Side-chain substitutions in a minibinder against a bacterial nuclease

The target is a nuclease from Pseudomonadota, or possibly one domain of it. Its binding site combines a largely hydrophobic helical face with neighbouring strands and loops that offer backbone groups and some acidic side chains.

Target sequence: MIATIFLLAAAAPMPGADALDPARAGKIRCIGPDTRARTCATMVRYTVHEDDRFEAVVTGVVSTEPMILIEYQTSGRIEDGAVCSTVRPVDFKSGKLSKDGAPLAPAVETSIRERLMLALQPLAGRKRCYRDKVDGDGIVSDIVIDGLVRADMNQRVLWVSPEDGWAPGM

Starting sequence of the 70-residue minibinder: MDFEEIVKGMDEEDRISLLEMQFRIQMPKHAKDFVKEVRKLKKETKGLSKEERAKIIKEGLRKFLEKVNS

Computed backbone of the complex, before any changes:
């Protein structure tokens, strides 16, 4: 008597691929959008790898008057459908600061970095994850820090095309 | 974080800048409204002495912070 075992396994989709599919399609993540001004408080350009790892170039507003931007790089991975990275102060310390597209005077740059490092201190070294949820005609990004839900950090988000004139700003 | 300990020795404009950065990083849900409040307070205090302006802005931002943390 011969026992026959039938094992049919469909290839499972890669975990978390849908979370950054807009990035694979060339969209930029616009955090804190103003649709009339076409501005984003933060813009994130992802490079997503096949093993659920990513690199990101982040451009964000750190001061509004004067308008000062930071551009920095970071990395992370998709974990159980969430987009996760560790908040690393070194990524911000090495970031490029600019005012109106120009470098800052060295003393101003030092002062801004000192304030930025102080503001980051409560999150430094912590794992920050987000999950997007459709909310009406937009997206709300739910935030989890070191496994704890942070409703006070929820953000509105759009995925925008690079050609549509969106820029950092508030 | 103890705001007074961190801002010791900073002038008032630097303290406001630090608070904006804290809101963007730690409480981004309220960052847009915070920026509006700072702009409103700066407009309302234009022309006052440096000390009076700083006092009014500091008090207004403390009230905003208490409101969003409640």
């Amino acid at each position: 008597m011969i026992a026959t075992i039938f094992l049919l396994a469909a290839a499972a989709p890669m975990p978390g691929a849908d979370a950054l599919d807009p990035a694979r399609a060339g969209k930029i993540r616009c955090i804190g959008p103003d649709t009339r001004a076409r501005t984003c408080a933060t813009m994130v350009r992802y490079t997503v790898h096949e093993d659920d790892r990513f690199e990101a170039v982040v451009t964000g507003v750190v001061s509004t008057e004067p308008m000062i931007l930071i551009e920095y790089q970071t990395s992370g991975r998709i974990e159980d459908g969430a987009v996760c990275s560790t908040v690393r102060p070194v990524d911000f310390k090495s970031g490029k600061l600019s005012k109106d597209g120009a470098p800052l005077a060295p003393a101003v740059e030092t002062s801004i970095r000192e304030r930025l490092m102080l503001a980051l201190q409560p999150l430094a070294g912590r794992k920050r994850c987000y999950r997007d949820k459709v909310d009406g005609d937009g997206i709300v990004s739910d935030i989890v820090i070191d496994g704890l839900v942070r409703a006070d950090m929820n953000q509105r988000v759009l995925w925008v095309s690079p050609e549509d004139g969106w820029a950092p700003g508030m | 974080m103890d705001f007074e300990e961190i801002v010791k020795g900073m002038d008032e404009e630097d303290r406001i800048s630090l608070l904006e950065m804290q809101f963007r990083i730690q409480m981004p849900k309220h960052a847009k409204d915070f920026v509006k409040e700072v702009r409103k307070l700066k407009k309302e205090t234009k022309g006052l002495s440096k000390e009076e302006r700083a006092k009014i802005i500091k008090e207004g931002l403390r009230k905003f912070l208490e409101k969003v943390n409640s």

Every structure and binding outcome described here is computed, not measured.

At the start, binder helix 2 lies against the target's helical stretch from Ile112 to Pro122 and its segment from Val61 to Thr64. Binder helix 3 reaches target Thr64, Glu65, Met170 and the region around Met153. Substitutions always refer to the binder. Each variant is made from and compared with the parent sequence, the best design so far, which changes only where stated.

1. Problem: What follows from combining Glu20Gln, Ile25Ser and Gln26Trp in helix 2? Solution: The variant is much less likely to bind, by the model. In the parent, Glu20 hydrogen-bonds to target Thr64, Ile25 rests against target Ala119 and Leu120, and Gln26 hydrogen-bonds to the backbone of that alanine. The variant cannot be placed reliably, so its contacts are unknown. Lost hydrophobic surface or the bulk of tryptophan could be responsible, but the effects cannot be separated.

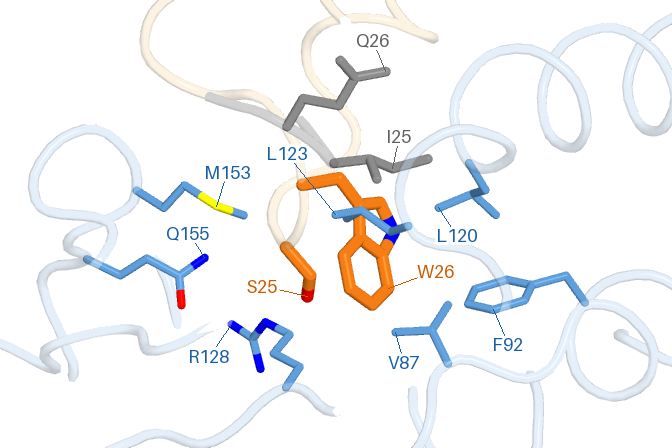
Gln26Trp and Ile25Ser near target Leu120, Leu123 and Met153, with old side chains gray, new ones orange and target residues blue. These views use one predicted model apiece and draw its polar contacts as dashes; the description keeps to bonds found in a majority of the models.

2. Problem: How does the binder fare with Met10Glu in a loop, Glu20Pro in helix 2 and Val35Ala in helix 3? Solution: It is expected to be a weaker binder. The parent's Met10 only grazes the target, whereas its Glu20 and Val35 both engage target Thr64, with the valine also reaching target Met170. No dependable arrangement emerges for the variant. Proline may distort the helix, and alanine may leave a gap.

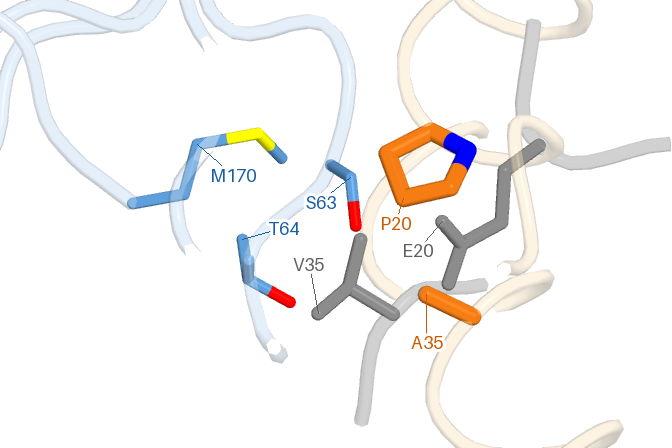
Glu20Pro and Val35Ala beside target Ser63, Thr64 and Met170.

3. Problem: What does Pro28Trp do at the start of helix 3? Solution: This substitution is predicted to be damaging. The proline sits against target Met153 and Gln155, while the tryptophan variant has no trustworthy placement. The large ring may not fit, or proline may be needed to shape the turn into the helix.

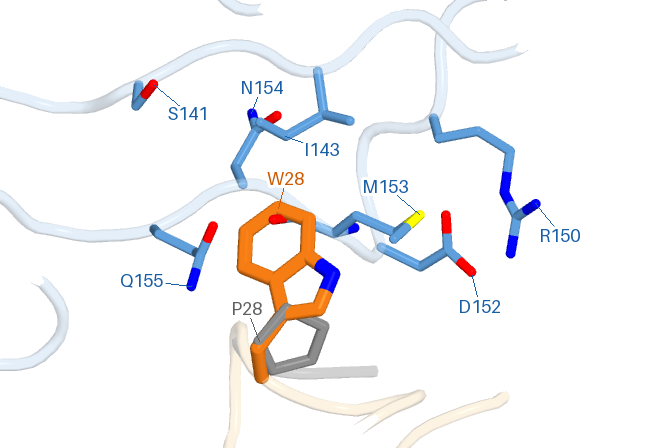
Pro28Trp, laid onto the earlier design's pose, near target Asp152, Met153 and Gln155.

4. Problem: What is the effect of Met21Ile and Arg24Ser in helix 2, with Met27Asn in the following loop? Solution: The variant is predicted to bind far more weakly. Binder Met21 had nestled among target Val62, Ile112, Arg115 and Leu116, and binder Arg24 lay against target Val61 and Met170; the loop methionine was peripheral. The new contacts are uncertain. Branched isoleucine may fit poorly where flexible methionine did, although that change is not tested alone.

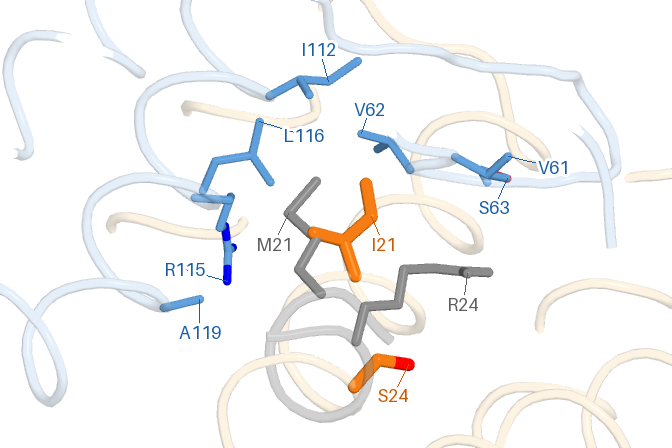
Met21Ile and Arg24Ser with target Val61, Val62, Ile112, Arg115 and Leu116.

5. Problem: How does Ile25Met, an exchange of hydrophobic residues in helix 2, affect binding? Solution: By the model, the variant is less likely to bind. Isoleucine covers target Ala119 and Leu120, and with methionine the binder's position becomes uncertain. Hydrophobicity alone therefore seems insufficient, and the compact, branched shape probably matters.

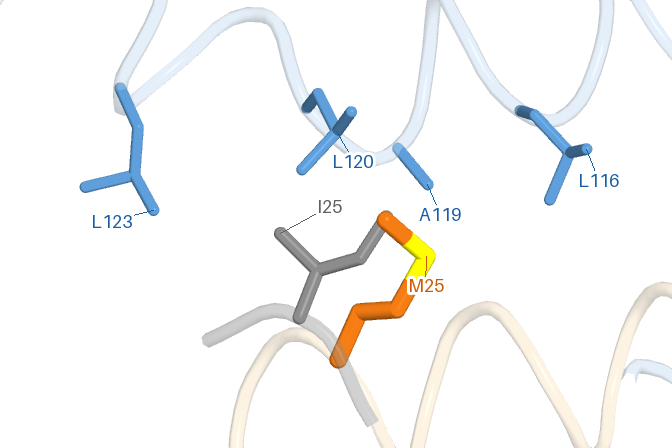
Ile25Met among target Leu116, Ala119, Leu120 and Leu123.

6. Problem: What happens with Arg24Gln alone in helix 2? Solution: The modelled interface improves greatly, and this variant becomes the parent sequence. Arginine contacted target Val61 and Met170, and glutamine keeps the valine contact. Elsewhere, binder Glu20 settles against target Ser63, while binder Lys42 loses its salt bridge to target Glu65. The contacts alone do not explain so large a gain, but a neutral side chain may be easier to bury beside these hydrophobic residues.

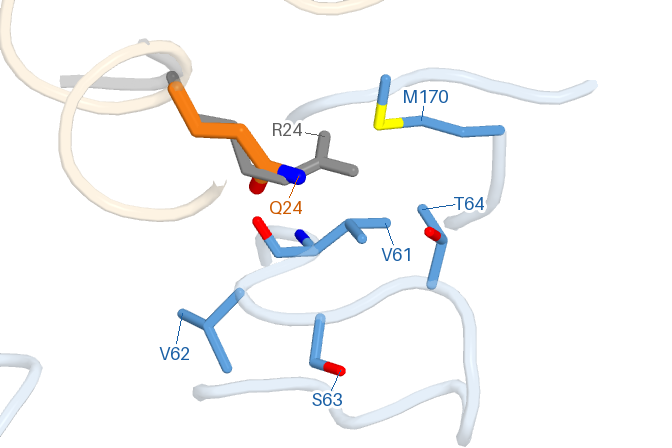
Arg24Gln beside target Val61, Ser63 and Met170.

7. Problem: What comes of Asp14Ile and Glu20Arg in helix 2, plus Lys29Gly in helix 3? Solution: A much weaker binder is expected. Binder position 14 trades its salt bridge with target Arg115 for contact with target Ile112. The new arginine hydrogen-bonds to the backbone of target Val61 and Val62 in place of Thr64, and glycine largely releases target Asp152. The binder shifts, and its Ser17 and Met21 also lose target Arg115, suggesting that the new contacts cannot replace the old anchors.

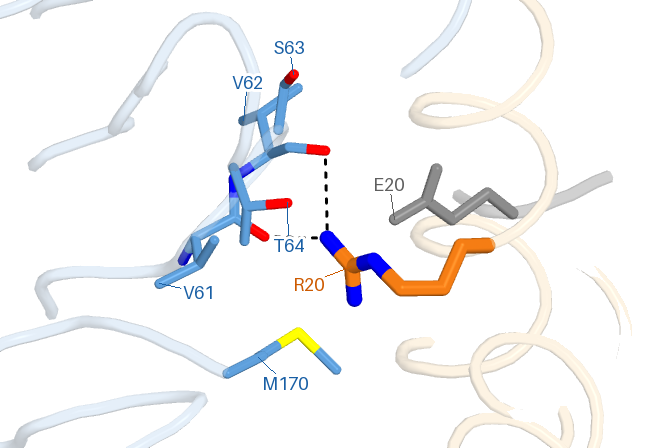
Glu20Arg near target Val61, Val62, Thr64 and Met170.

8. Problem: How do Gln22Leu and Gln26His in helix 2 perform alongside Lys42Arg in helix 3? Solution: Together they are predicted to be advantageous, and all enter the parent sequence. Leucine keeps the contact with target Ala119. Histidine preserves the hydrogen bond to that residue's backbone and extends the packing from target Pro122 to Leu123, while arginine restores the salt bridge to target Glu65. Binder Gln24 gains a hydrogen bond to the backbone of target Val61, although contacts with target Asp152 fade. Hydrophobic coverage and charge pairing may both contribute, but no single substitution can take the credit.

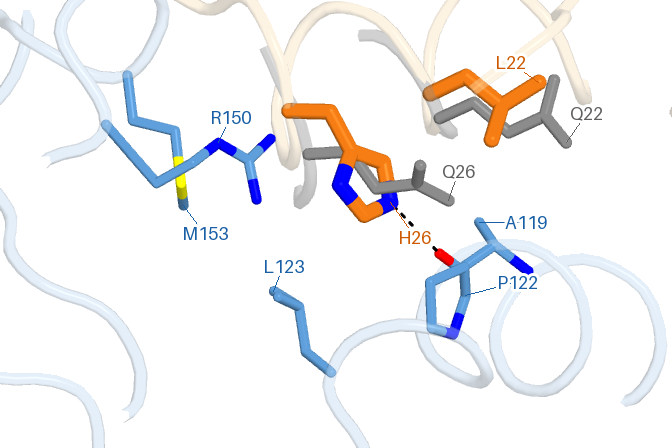
Gln26His and Gln22Leu with target Ala119, Pro122 and Leu123.

9. Problem: What does Ile56Val in helix 4 change? Solution: It is predicted to be tolerated, with no clear gain, and is not kept. Neither side chain has a lasting contact with the target, and the fold apparently accommodates the smaller one.

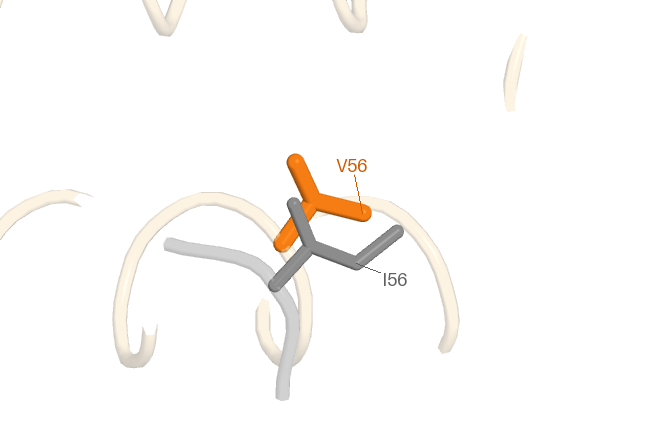
Ile56Val, with no target residue close enough to draw.

10. Problem: What results from Glu4Leu in helix 1, Lys29Leu in helix 3 and Leu65Ile in helix 4? Solution: The variant is predicted to bind more tightly and becomes the parent sequence. Where lysine only brushed target Ala151 and Asn154, binder Leu29 lies along target Asn154, Gln155 and Arg156. Binder Met21 and Val35 also pick up contacts with target Val62 and Met170, respectively. Leucine may help by adding packing and removing a positive charge near the arginine. The other substitutions make no steady target contact, but could act through the fold.

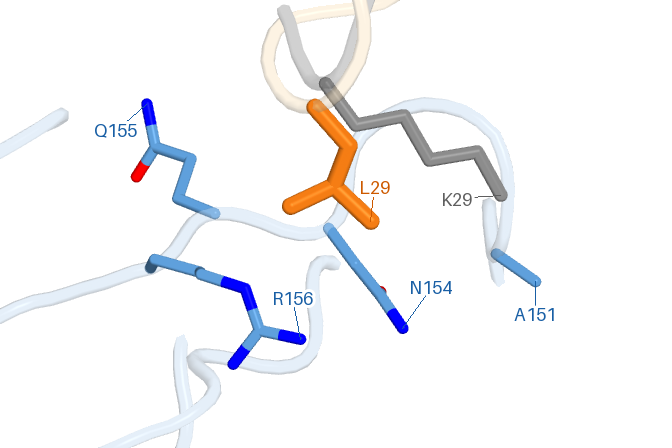
Lys29Leu beside target Ala151, Asn154, Gln155 and Arg156.

11. Problem: How does the design respond to Leu18Gly, Gln24Leu and Ile25Ser in helix 2? Solution: The modelled interface deteriorates sharply. Glycine and serine give up most of the packing against target Arg115, Ala119 and Leu120. Binder Leu24 still meets target Met170, but its side chain cannot hydrogen-bond to the backbone of target Val61. Any of these losses could matter, as could glycine's tendency to loosen a helix.

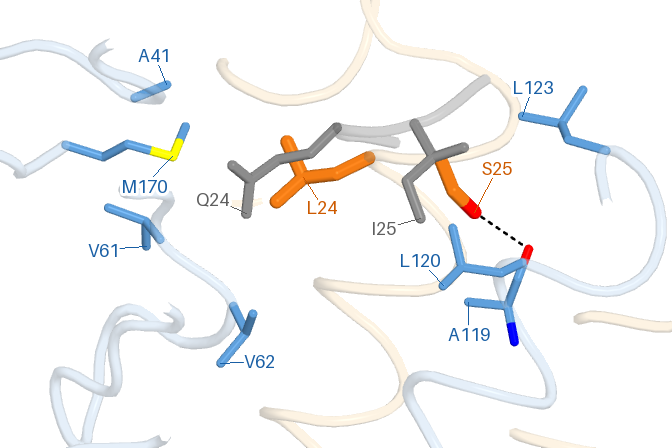
Ile25Ser and Gln24Leu near target Val61, Ala119, Leu120 and Met170.

12. Problem: Where do Asp14Leu and Met21Ser in helix 2, with Arg42Glu in helix 3, leave the binder? Solution: It is far less likely to bind, by the model. The salt bridges to target Arg115 and Glu65 disappear, and the binder moves. Serine hydrogen-bonds to the backbone of target Val61 and Val62 but lacks methionine's reach to target Arg115 and Leu116. Lost packing, lost charge pairing and repulsion from target Glu65 are all plausible causes.

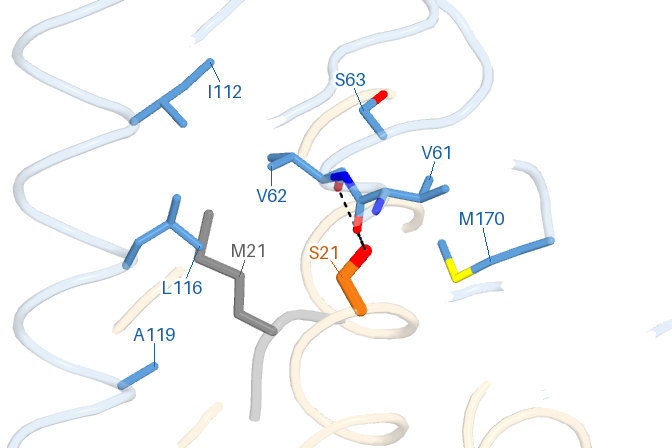
Met21Ser among target Val61, Val62, Ile112 and Leu116.

13. Problem: What is the consequence of Gln24Glu in helix 2? Solution: The substitution is predicted to be severely damaging. Glutamine hydrogen-bonded to the backbone of target Val61 and touched target Met170, whereas glutamate holds neither. The binder shifts, and its Leu29 loses target Arg156. Since the side chains are similar in size, the likely cause is the added charge or the loss of the amide's hydrogen-bond donor.

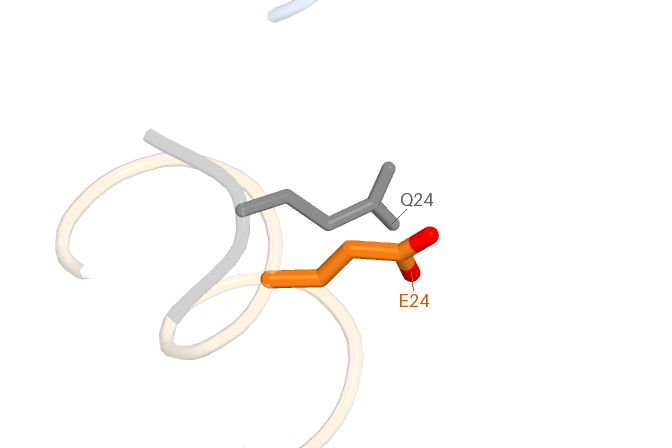
Gln24Glu, with the old binder laid onto the new pose and no target residue close enough to draw.

14. Problem: What do Ile6Ala in helix 1 and His30Lys and Lys32Phe in helix 3 do together? Solution: Predicted binding is about the same, and the parent sequence stays. Binder positions 6 and 30 have no persistent target contact in this comparison. Phenylalanine, like the lysine before it, only skims target Asp34 and Met170, so these positions appear peripheral.

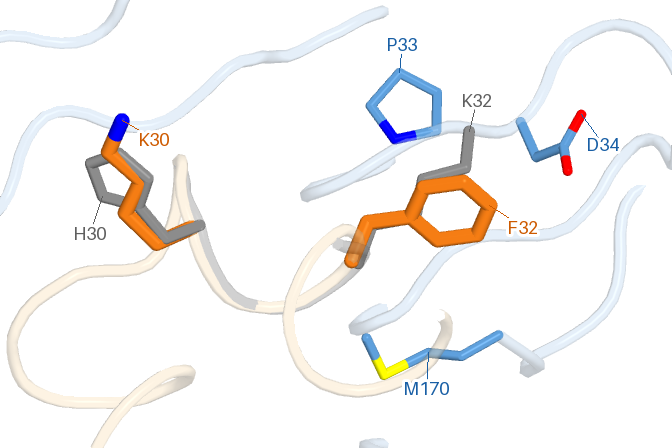
Lys32Phe and His30Lys with target Pro33, Asp34 and Met170.

15. Problem: How does Leu18Gln in helix 2 compare with the parent sequence? Solution: It is predicted to be tolerated, without clear benefit, and is not carried forward. Leucine lay against target Arg115 and Ala119. Glutamine contacts target Arg115 and Leu118 and hydrogen-bonds to the arginine's backbone, perhaps offsetting the loss of hydrophobic surface.

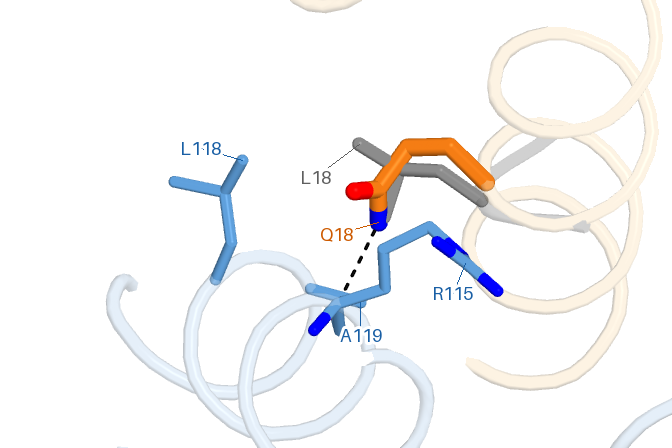
Leu18Gln beside target Arg115, Leu118 and Ala119.

16. Problem: What if Leu18Gln is joined by Met21His in helix 2 and Met27Ala in the loop? Solution: This variant is predicted to bind more weakly. Glutamine behaves as it did alone, and binder position 27 remains at the fringe of target Asp152. Histidine keeps methionine's contacts with target Val62, Arg115 and Leu116 and adds a hydrogen bond to the valine's backbone, so the contacts do not explain the decline. Burying a polar ring may be costly, although Met27Ala could also contribute.

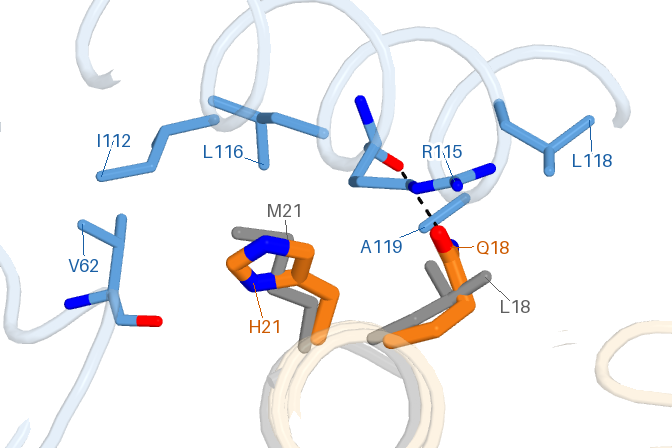
Met21His and Leu18Gln near target Val62, Arg115, Leu116 and Leu118.

The best design overall is variant 10, which is expected to be a much stronger binder than the starting sequence. It carries Glu4Leu, Gln22Leu, Arg24Gln, Gln26His, Lys29Leu, Lys42Arg and Leu65Ile.

Final sequence: MDFLEIVKGMDEEDRISLLEMLFQIHMPLHAKDFVKEVRKLRKETKGLSKEERAKIIKEGLRKFIEKVNS

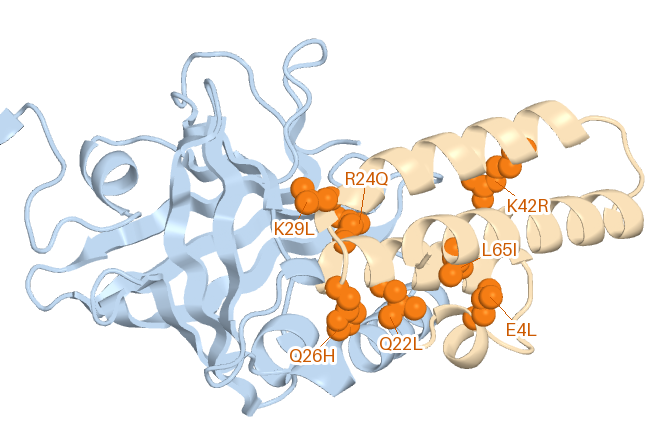
The whole final complex, with the target pale blue, the binder pale orange and side chains that differ from the start shown as orange spheres.

The predictions favor a hydrophobic centre on binder helix 2, with Met21 against target Val62 and Leu116, and Ile25 against target Ala119 and Leu120. Their clearest preference is at binder position 24, where neutral glutamine, able to hydrogen-bond to the backbone of target Val61, far outperforms arginine and glutamate. Binder position 18 accepts leucine or glutamine.

Around this centre, on the less direct evidence of combined substitutions, they favor binder Asp14 and Arg42 opposite target Arg115 and Glu65, and binder Glu20 hydrogen-bonded to target Thr64. Binder Leu22 and His26 cover the target helix, and binder Leu29 lies beside target Gln155. The predictions argue against a charge at binder position 24, methionine at 25 and tryptophan at 28, and against combinations that shrink the central hydrophobic side chains, make them polar or break the flanking salt bridges.